Let's begin with the surface our nanobody covers. It belongs to a bacterial integron gene cassette protein: a helical stretch near the end of the chain, rich in methionine and leucine, with polar residues at its edges and beta strands alongside. Every structure here is predicted, and every verdict on binding is inferred from those structures, with nothing measured.

Here is the target: MRNLYTKSLEADIRQACNAAGASEPERNRDGILETTLADGETTVVIVPDEALRLVFKQDGKVTGTAALTGHMASPVMIALLLENANI

And here is the starting nanobody: QVQLQESGGGLVQAGGSLRLSCAASGRIDSNFVMGWFRQAPGKEREFVAAVRLSSGKTYYADSVKGRFTISRDNAKNTVFLQMNSLKPEDTAVYYCAGIQRFPIGSGFPIIFYWGKGTQVTVSS

Folding the sequences together gives this model.
Amino acid sequence: MRNLYTKSLEADIRQACNAAGASEPERNRDGILETTLADGETTVVIVPDEALRLVFKQDGKVTGTAALTGHMASPVMIALLLENANI
Amino acid sequence: QVQLQESGGGLVQAGGSLRLSCAASGRIDSNFVMGWFRQAPGKEREFVAAVRLSSGKTYYADSVKGRFTISRDNAKNTVFLQMNSLKPEDTAVYYCAGIQRFPIGSGFPIIFYWGKGTQVTVSS
């Protein structure tokens, strides 16, 4: 299976999850990283597409999305978005 | 709708200081995050600093840590960026930005709000 993430991107994602108090990200069946936010109810699917896409889910339903392009896909921005979704 | 208005840009010599302000108007919630991005000519817009209005937690790009400080005045829904030890590479249009989350389960995306920008020019 082809790795969907560069080493640096995966490290940035893991750093961001840690900073946001989210769970250590785990790969799903499709090789896509998923994390659970500090609320314990929201999962986030982190899709490395043309942009880095964050898909927020609660009870299997999409509750929000964000896309980060270019320099906006930094560990600080990812962490900020993960924390902003913690209501 | 949220509107963001920047002020405080200008021309300054290298090593100098400048303070930017951004006021938010309109409906914001306690989880609103305000901050700054910048864009130099020919480059992509990049993150500078942000603060969560509820907790005061701050975030900084590595390139500005130790030199820039973000702060807030919640009574006025205003944030400030104190920029010290300025370098020519800090020259850019600085955009105030806001991030608001809608209620969970609503299906609405996380929304970014942008100000019009203020020019900061650092001469050598």
């Amino acid at each position: 299976m082809r790795n969907l993430y560069t080493k640096s991107l995966e490290a940035d994602i893991r750093q961001a999850c840690n900073a946001a108090g989210a769970s250590e990200p785990e790969r799903n069946r499709d090789g896509i990283l998923e994390t659970t936010l500090a609320d314990g109810e929201t999962t986030v699917v982190i899709v490395p597409d043309e942009a880095l896409r964050l898909v927020f889910k609660q009870d299997g339903k999409v509750t929000g999305t964000a896309a980060l392009t270019g320099h906006m896909a930094s560990p600080v921005m990812i962490a900020l978005l993960l924390e902003n979704a913690n209501i | 709708q949220v509107q963001l208005q920047e002020s405080g840009g200008g021309l300054v010599q290298a090593g100098g200081s400048l303070r930017l302000s951004c006021a938010a108007s309109g409906r914001i919630d306690s989880n609103f995050v305000m901050g700054w991005f910048r864009q130099a000519p020919g480059k992509e817009r990049e993150f500078v600093a942000a603060v969560r209005l509820s907790s005061g937690k701050t975030y900084y790009a590595d390139s500005v840590k130790g030199r820039f400080t973000i702060s807030r005045d919640n009574a006025k829904n205003t944030v400030f960026l104190q920029m010290n030890s300025l370098k020519p590479e800090d020259t850019a249009v600085y955009y105030c930005a806001g991030i608001q989350r809608f209620p969970i389960g609503s299906g609405f995306p996380i929304i970014f709000y942008w100000g019009k920008g203020t020019q900061v020019t650092v001469s050598s």

Numbering runs sequentially along each chain and follows no antibody scheme. Each trial changes the best design so far, which I'll call the template.

## Trial 1: Positions 31 and 33

We start in CDR1 with p.Asn31Gln and p.Val33Met, and predicted binding trails the template's. Asn31 hydrogen-bonds to the backbone of target Asn84, and Val33 rests on target Leu80. The variant has no reliable pose. Both replacements are longer and may crowd the helix, but we can't single out either.

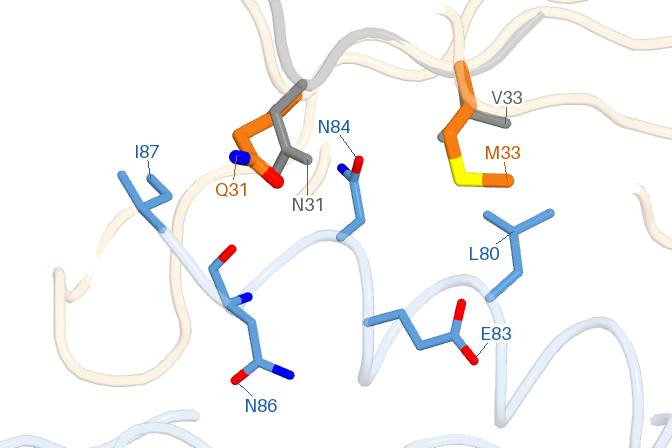
Here p.Asn31Gln and p.Val33Met are laid onto the earlier pose near target Leu80 and Asn84, with old side chains gray, new ones orange and target residues blue. Each close-up shows one of several predicted models, with close polar atoms joined by dashes; the text follows the consensus of the predictions, so the two can differ.

## Trial 2: Position 103

If we apply p.Pro103Met in CDR3, predicted binding stays about flat. The proline only grazes target Ile87, and methionine finds no lasting contact, so little seems to be at stake. We keep the template.

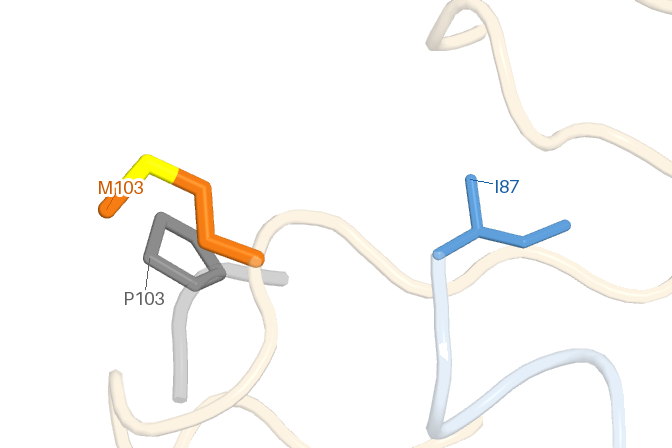
The p.Pro103Met change is shown with target Ile87.

## Trial 3: Position 112

Introduce p.Phe112Val, also in CDR3, and you get a predicted decline. The phenylalanine lies against target Met72 and Met77, whose flexible, sulfur-containing side chains suit an aromatic ring. Valine removes that ring, and the complex has no dependable pose to inspect.

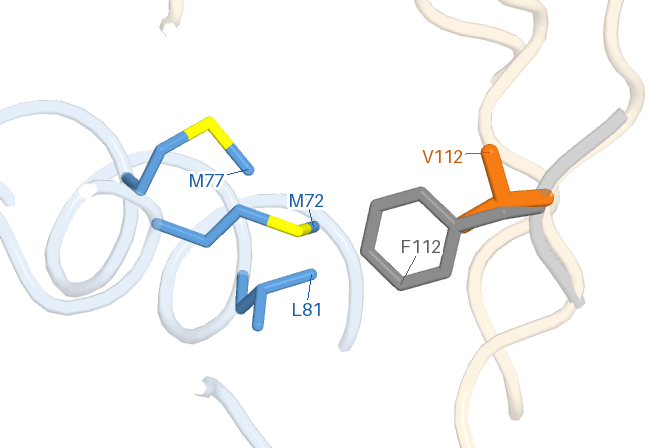
The p.Phe112Val variant is laid onto the earlier pose near target Met72, Met77 and Leu81.

## Trial 4: Positions 52 and 112

With p.Arg52Gly and p.Phe112Leu, modelled binding falls short of the template's. Glycine gives up the CDR2 arginine's hydrogen bond and packing with target Asn84, while leucine replaces the ring on the methionines. No convincing pose emerges, and either change could be responsible.

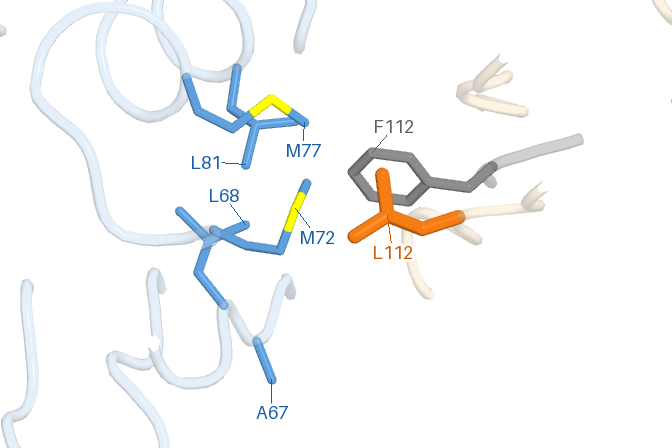
The p.Phe112Leu change is shown with target Leu68, Met72 and Met77.

## Trial 5: Position 52

Apply p.Arg52Asn alone, and predicted binding goes up. Asparagine keeps the hydrogen bond to target Asn84, though not the arginine's packing. Binder Arg101 also leaves Asn84, while binder Val33 now packs against it and Tyr59 hydrogen-bonds to it. My inference is that a compact amide keeps the polar link and makes room for its neighbours. This becomes our template.

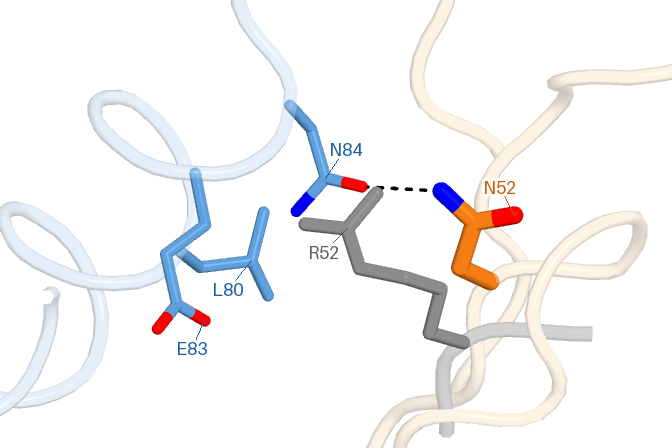
The p.Arg52Asn change is shown with target Leu80, Glu83 and Asn84.

## Trial 6: Position 108

Put p.Phe108Trp into CDR3, and you get essentially no predicted shift. Phenylalanine skims the target strand from Thr65 to Ala67; tryptophan merely skims Gly64. Binder Ile110 picks up target Ala85, while binder Ile104 loses target Thr63. Neither ring is well seated in this pose, and we keep phenylalanine.

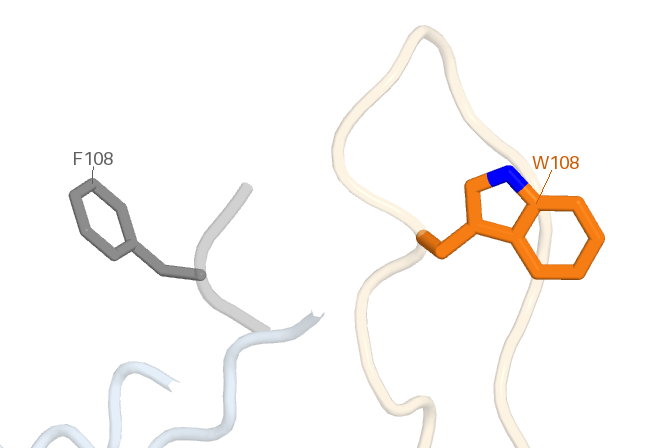
For p.Phe108Trp, the old binder is laid onto the new pose, with no target residue near enough to draw.

## Trial 7: Position 110

Computed binding by the p.Ile110Pro variant is weaker than the template's. This CDR3 isoleucine packs against target Ala66 and Leu81; with proline, no trustworthy pose is found. Proline restricts the backbone and has no amide hydrogen, which may not suit a loop running beside a strand.

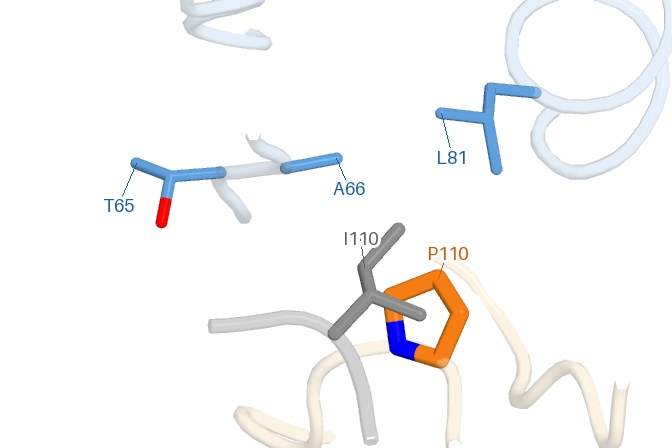
The p.Ile110Pro change is shown with target Thr65, Ala66 and Leu81.

## Trial 8: Position 112

If we make p.Phe112Ser, predicted binding stays roughly level. The ring's packing on target Met72 and Met77 disappears, and serine makes no consistent contact. Why is this tolerated when valine, on the earlier template, is not? The contacts don't tell us. Phenylalanine stays.

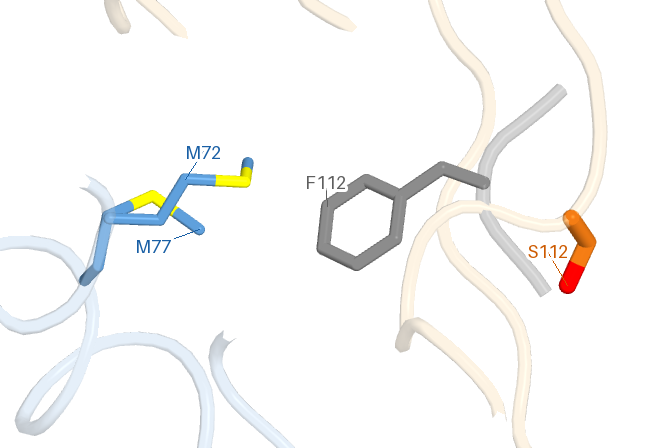
The p.Phe112Ser change is shown with target Met72 and Met77.

## Trial 9: Positions 99 and 109

Introduce p.Ile99Leu and p.Pro109Glu in CDR3, and you get a large predicted improvement. Ile99 only brushes target Met77, Leu80 and Leu81, whereas leucine packs against Leu81. Pro109 has no stable contact, and glutamate just grazes target Thr65.

The whole pose also shifts. Binder Phe108 now packs against target Phe56 and forms a backbone-to-backbone hydrogen bond with Thr63, and binder Arg101 bonds to the backbone of target Ile87. Binder Ile104 and Ile110 let go of target Thr63 and Leu81, respectively. Leucine may fit the helix better, or removing proline may free the loop to pair with the strand. We can't divide the credit, and both changes enter the template.

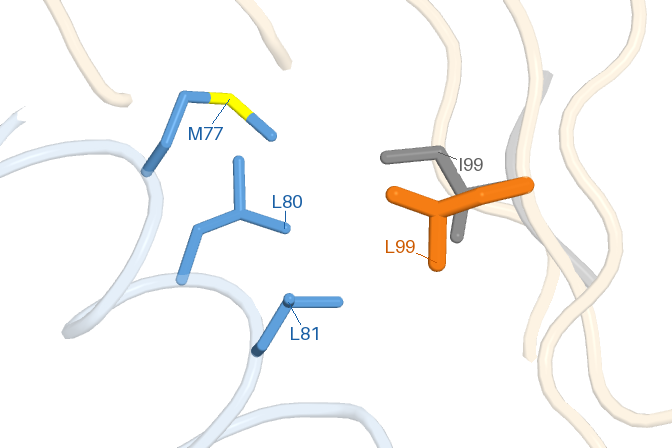
The p.Ile99Leu change is shown with target Met77, Leu80 and Leu81.

## Trial 10: Position 112

With p.Phe112Ile, predicted binding lags behind the template's. The ring now spans target Leu68, Met72 and Met77, while isoleucine scarcely reaches Met72, though binder Ile110 regains target Leu81. Lost packing is a tempting explanation, but it can't be the whole story, given the serine result.

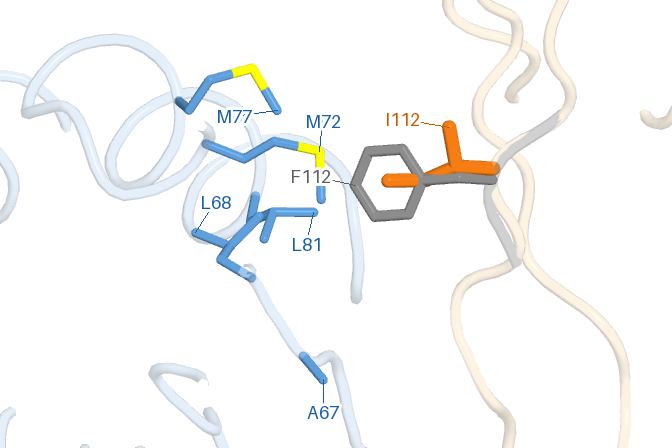
The p.Phe112Ile change is shown with target Leu68, Met72 and Met77.

## Trial 11: Positions 59 and 109

Apply p.Tyr59His and p.Glu109Gln, and modelled binding goes down. In CDR2, histidine keeps the tyrosine's packing on target Val76 and Leu80 and its hydrogen bond to Glu83, but loses the packing on Glu83 and the bond to Asn84. Glutamine grazes target Thr65, as glutamate does.

Despite some new packing elsewhere, binder Val33 leaves target Leu80, and binder Asn52 and Arg101 lose their hydrogen bonds to Asn84 and Ile87. That network seems to loosen, though neither change is isolated.

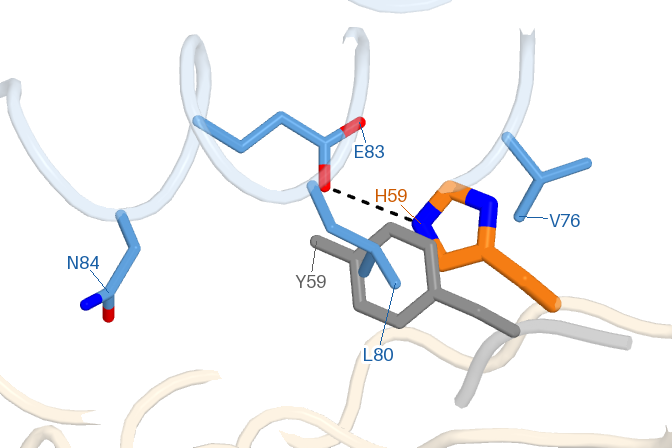
The p.Tyr59His change is shown with target Val76, Leu80, Glu83 and Asn84.

## Trial 12: Position 110

Try p.Ile110Phe, and you get little predicted movement. Like isoleucine, phenylalanine pairs its backbone with target Thr65 and packs against Ala66 and Ala85; it also reaches Phe56, Leu81 and Asn84. But binder Val33 loses target Asn84, and binder Arg101 loses its bond to Ile87. Gains and losses may cancel, and isoleucine stays.

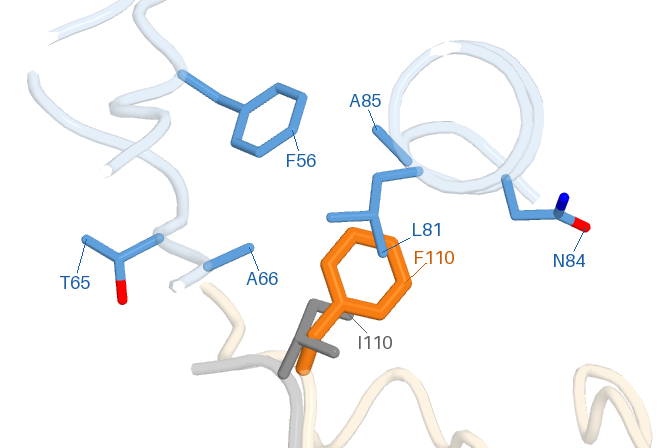
The p.Ile110Phe change is shown with target Phe56, Ala66, Leu81 and Ala85.

## Trial 13: Position 108

The p.Phe108Thr variant is expected to bind less well than the template. The ring covers target Phe56, Thr63, Gly64 and Ala85, with backbone hydrogen bonds to Thr63 and Thr65. Of these, threonine keeps only the Thr65 bond, and it packs instead against target Ile87, as binder Arg101 now does. It is probably too small to cover this patch.

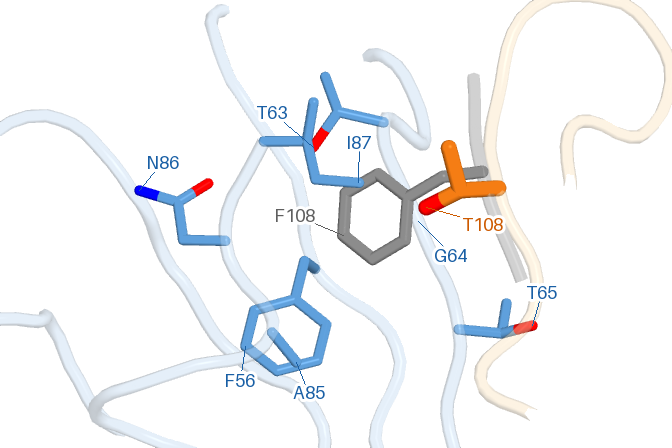
The p.Phe108Thr change is shown with target Phe56, Thr63, Thr65 and Ile87.

## Trial 14: Position 108

If we apply p.Phe108Trp to the current template, predicted binding rises. Tryptophan keeps the phenylalanine's contacts, extends the packing to target Thr65 and Asn86, and adds a hydrogen bond to the Thr63 backbone, presumably from its ring NH. The same change is neutral in trial 6, so the shifted pose seems to be what makes the larger ring useful. We carry it forward.

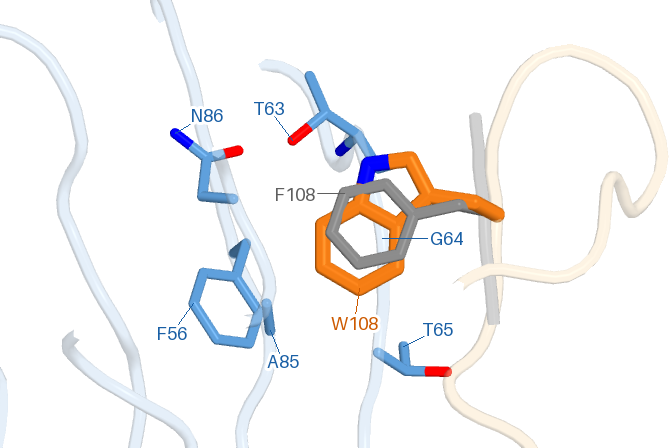
The p.Phe108Trp change is shown with target Phe56, Thr63, Thr65 and Asn86.

## Trial 15: Position 110

Introduce p.Ile110Val, and you get no real shift in predicted binding. Valine keeps the backbone bond to target Thr65 and the packing on Ala66 and Leu81. It loses Ala85, which binder Arg101 picks up. Side-chain size seems secondary here, and the template stands.

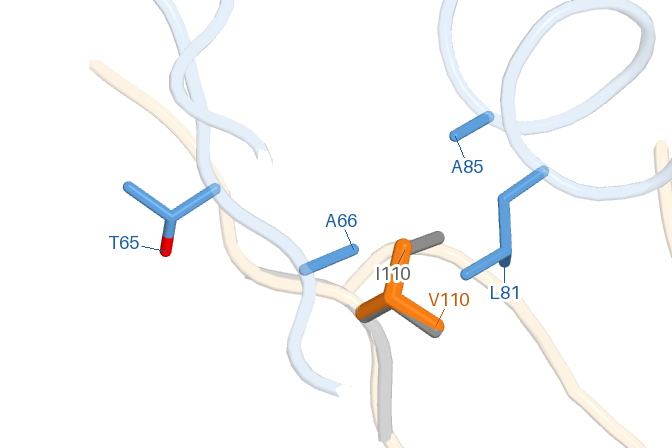
The p.Ile110Val change is shown with target Thr65, Ala66, Leu81 and Ala85.

## Trial 16: Positions 57 and 59

With p.Lys57Ser and p.Tyr59Phe in CDR2, predicted binding resembles the template's. Serine drops the salt bridge to target Glu83. Phenylalanine loses the tyrosine's hydrogen bonds and its contact with target Val76, but packs against Leu80, Glu83 and Asn84. Binder Glu44 also loses its hydrogen bond to target His71. These polar links may add little because water competes for them. We adopt neither change.

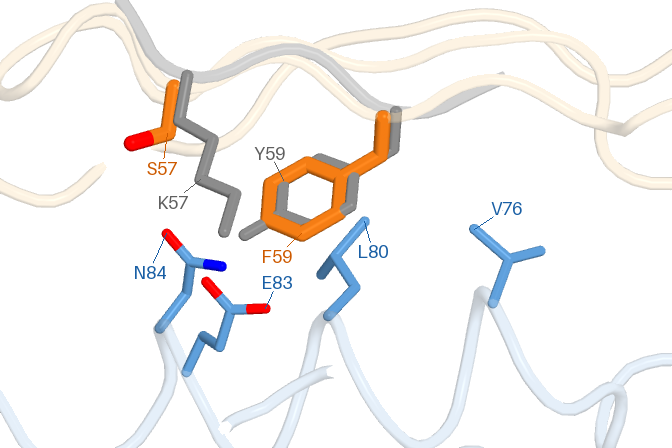
The p.Lys57Ser and p.Tyr59Phe changes are shown with target Val76, Leu80, Glu83 and Asn84.

## What the target asks for

Our best design comes from trial 14 and carries p.Arg52Asn, p.Ile99Leu, p.Phe108Trp and p.Pro109Glu. It is predicted to bind far better than the start, with a confidently modelled interface.

Here is its sequence: QVQLQESGGGLVQAGGSLRLSCAASGRIDSNFVMGWFRQAPGKEREFVAAVNLSSGKTYYADSVKGRFTISRDNAKNTVFLQMNSLKPEDTAVYYCAGLQRFPIGSGWEIIFYWGKGTQVTVSS

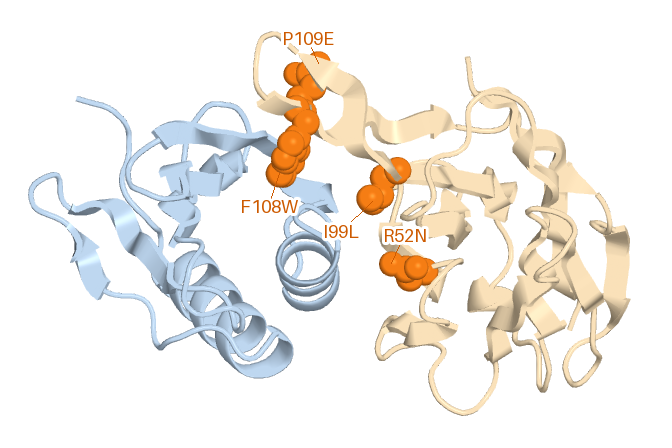
The final complex has the target in pale blue, the binder in pale orange, and side chains that differ from the start as orange spheres.

So what do the predictions favor? First, hydrophobic cover for the target's helical face. Framework Phe37, Phe47 and Trp114, together with Phe112, gather around target Met72, Val76 and Met77, while binder Val33 and Leu99 cover target Leu80 and Leu81. Second, a compact polar side chain at binder position 52 facing target Asn84, with tyrosine or phenylalanine nearby at 59. Third, a CDR3 that pairs its backbone with target Thr63 and Thr65, carrying a large aromatic at 108, preferably tryptophan, and a hydrophobic residue of almost any size tested at 110. Leu99 and Glu109 are favored as a pair, while the salt bridge to target Glu83 looks dispensable, at least alongside Phe59.

The predictions argue against proline at 110, threonine at 108, and valine or isoleucine at 112, although serine's tolerance there remains unexplained. They also disfavor the pairs Gln31 with Met33, Gly52 with Leu112, and His59 with Gln109.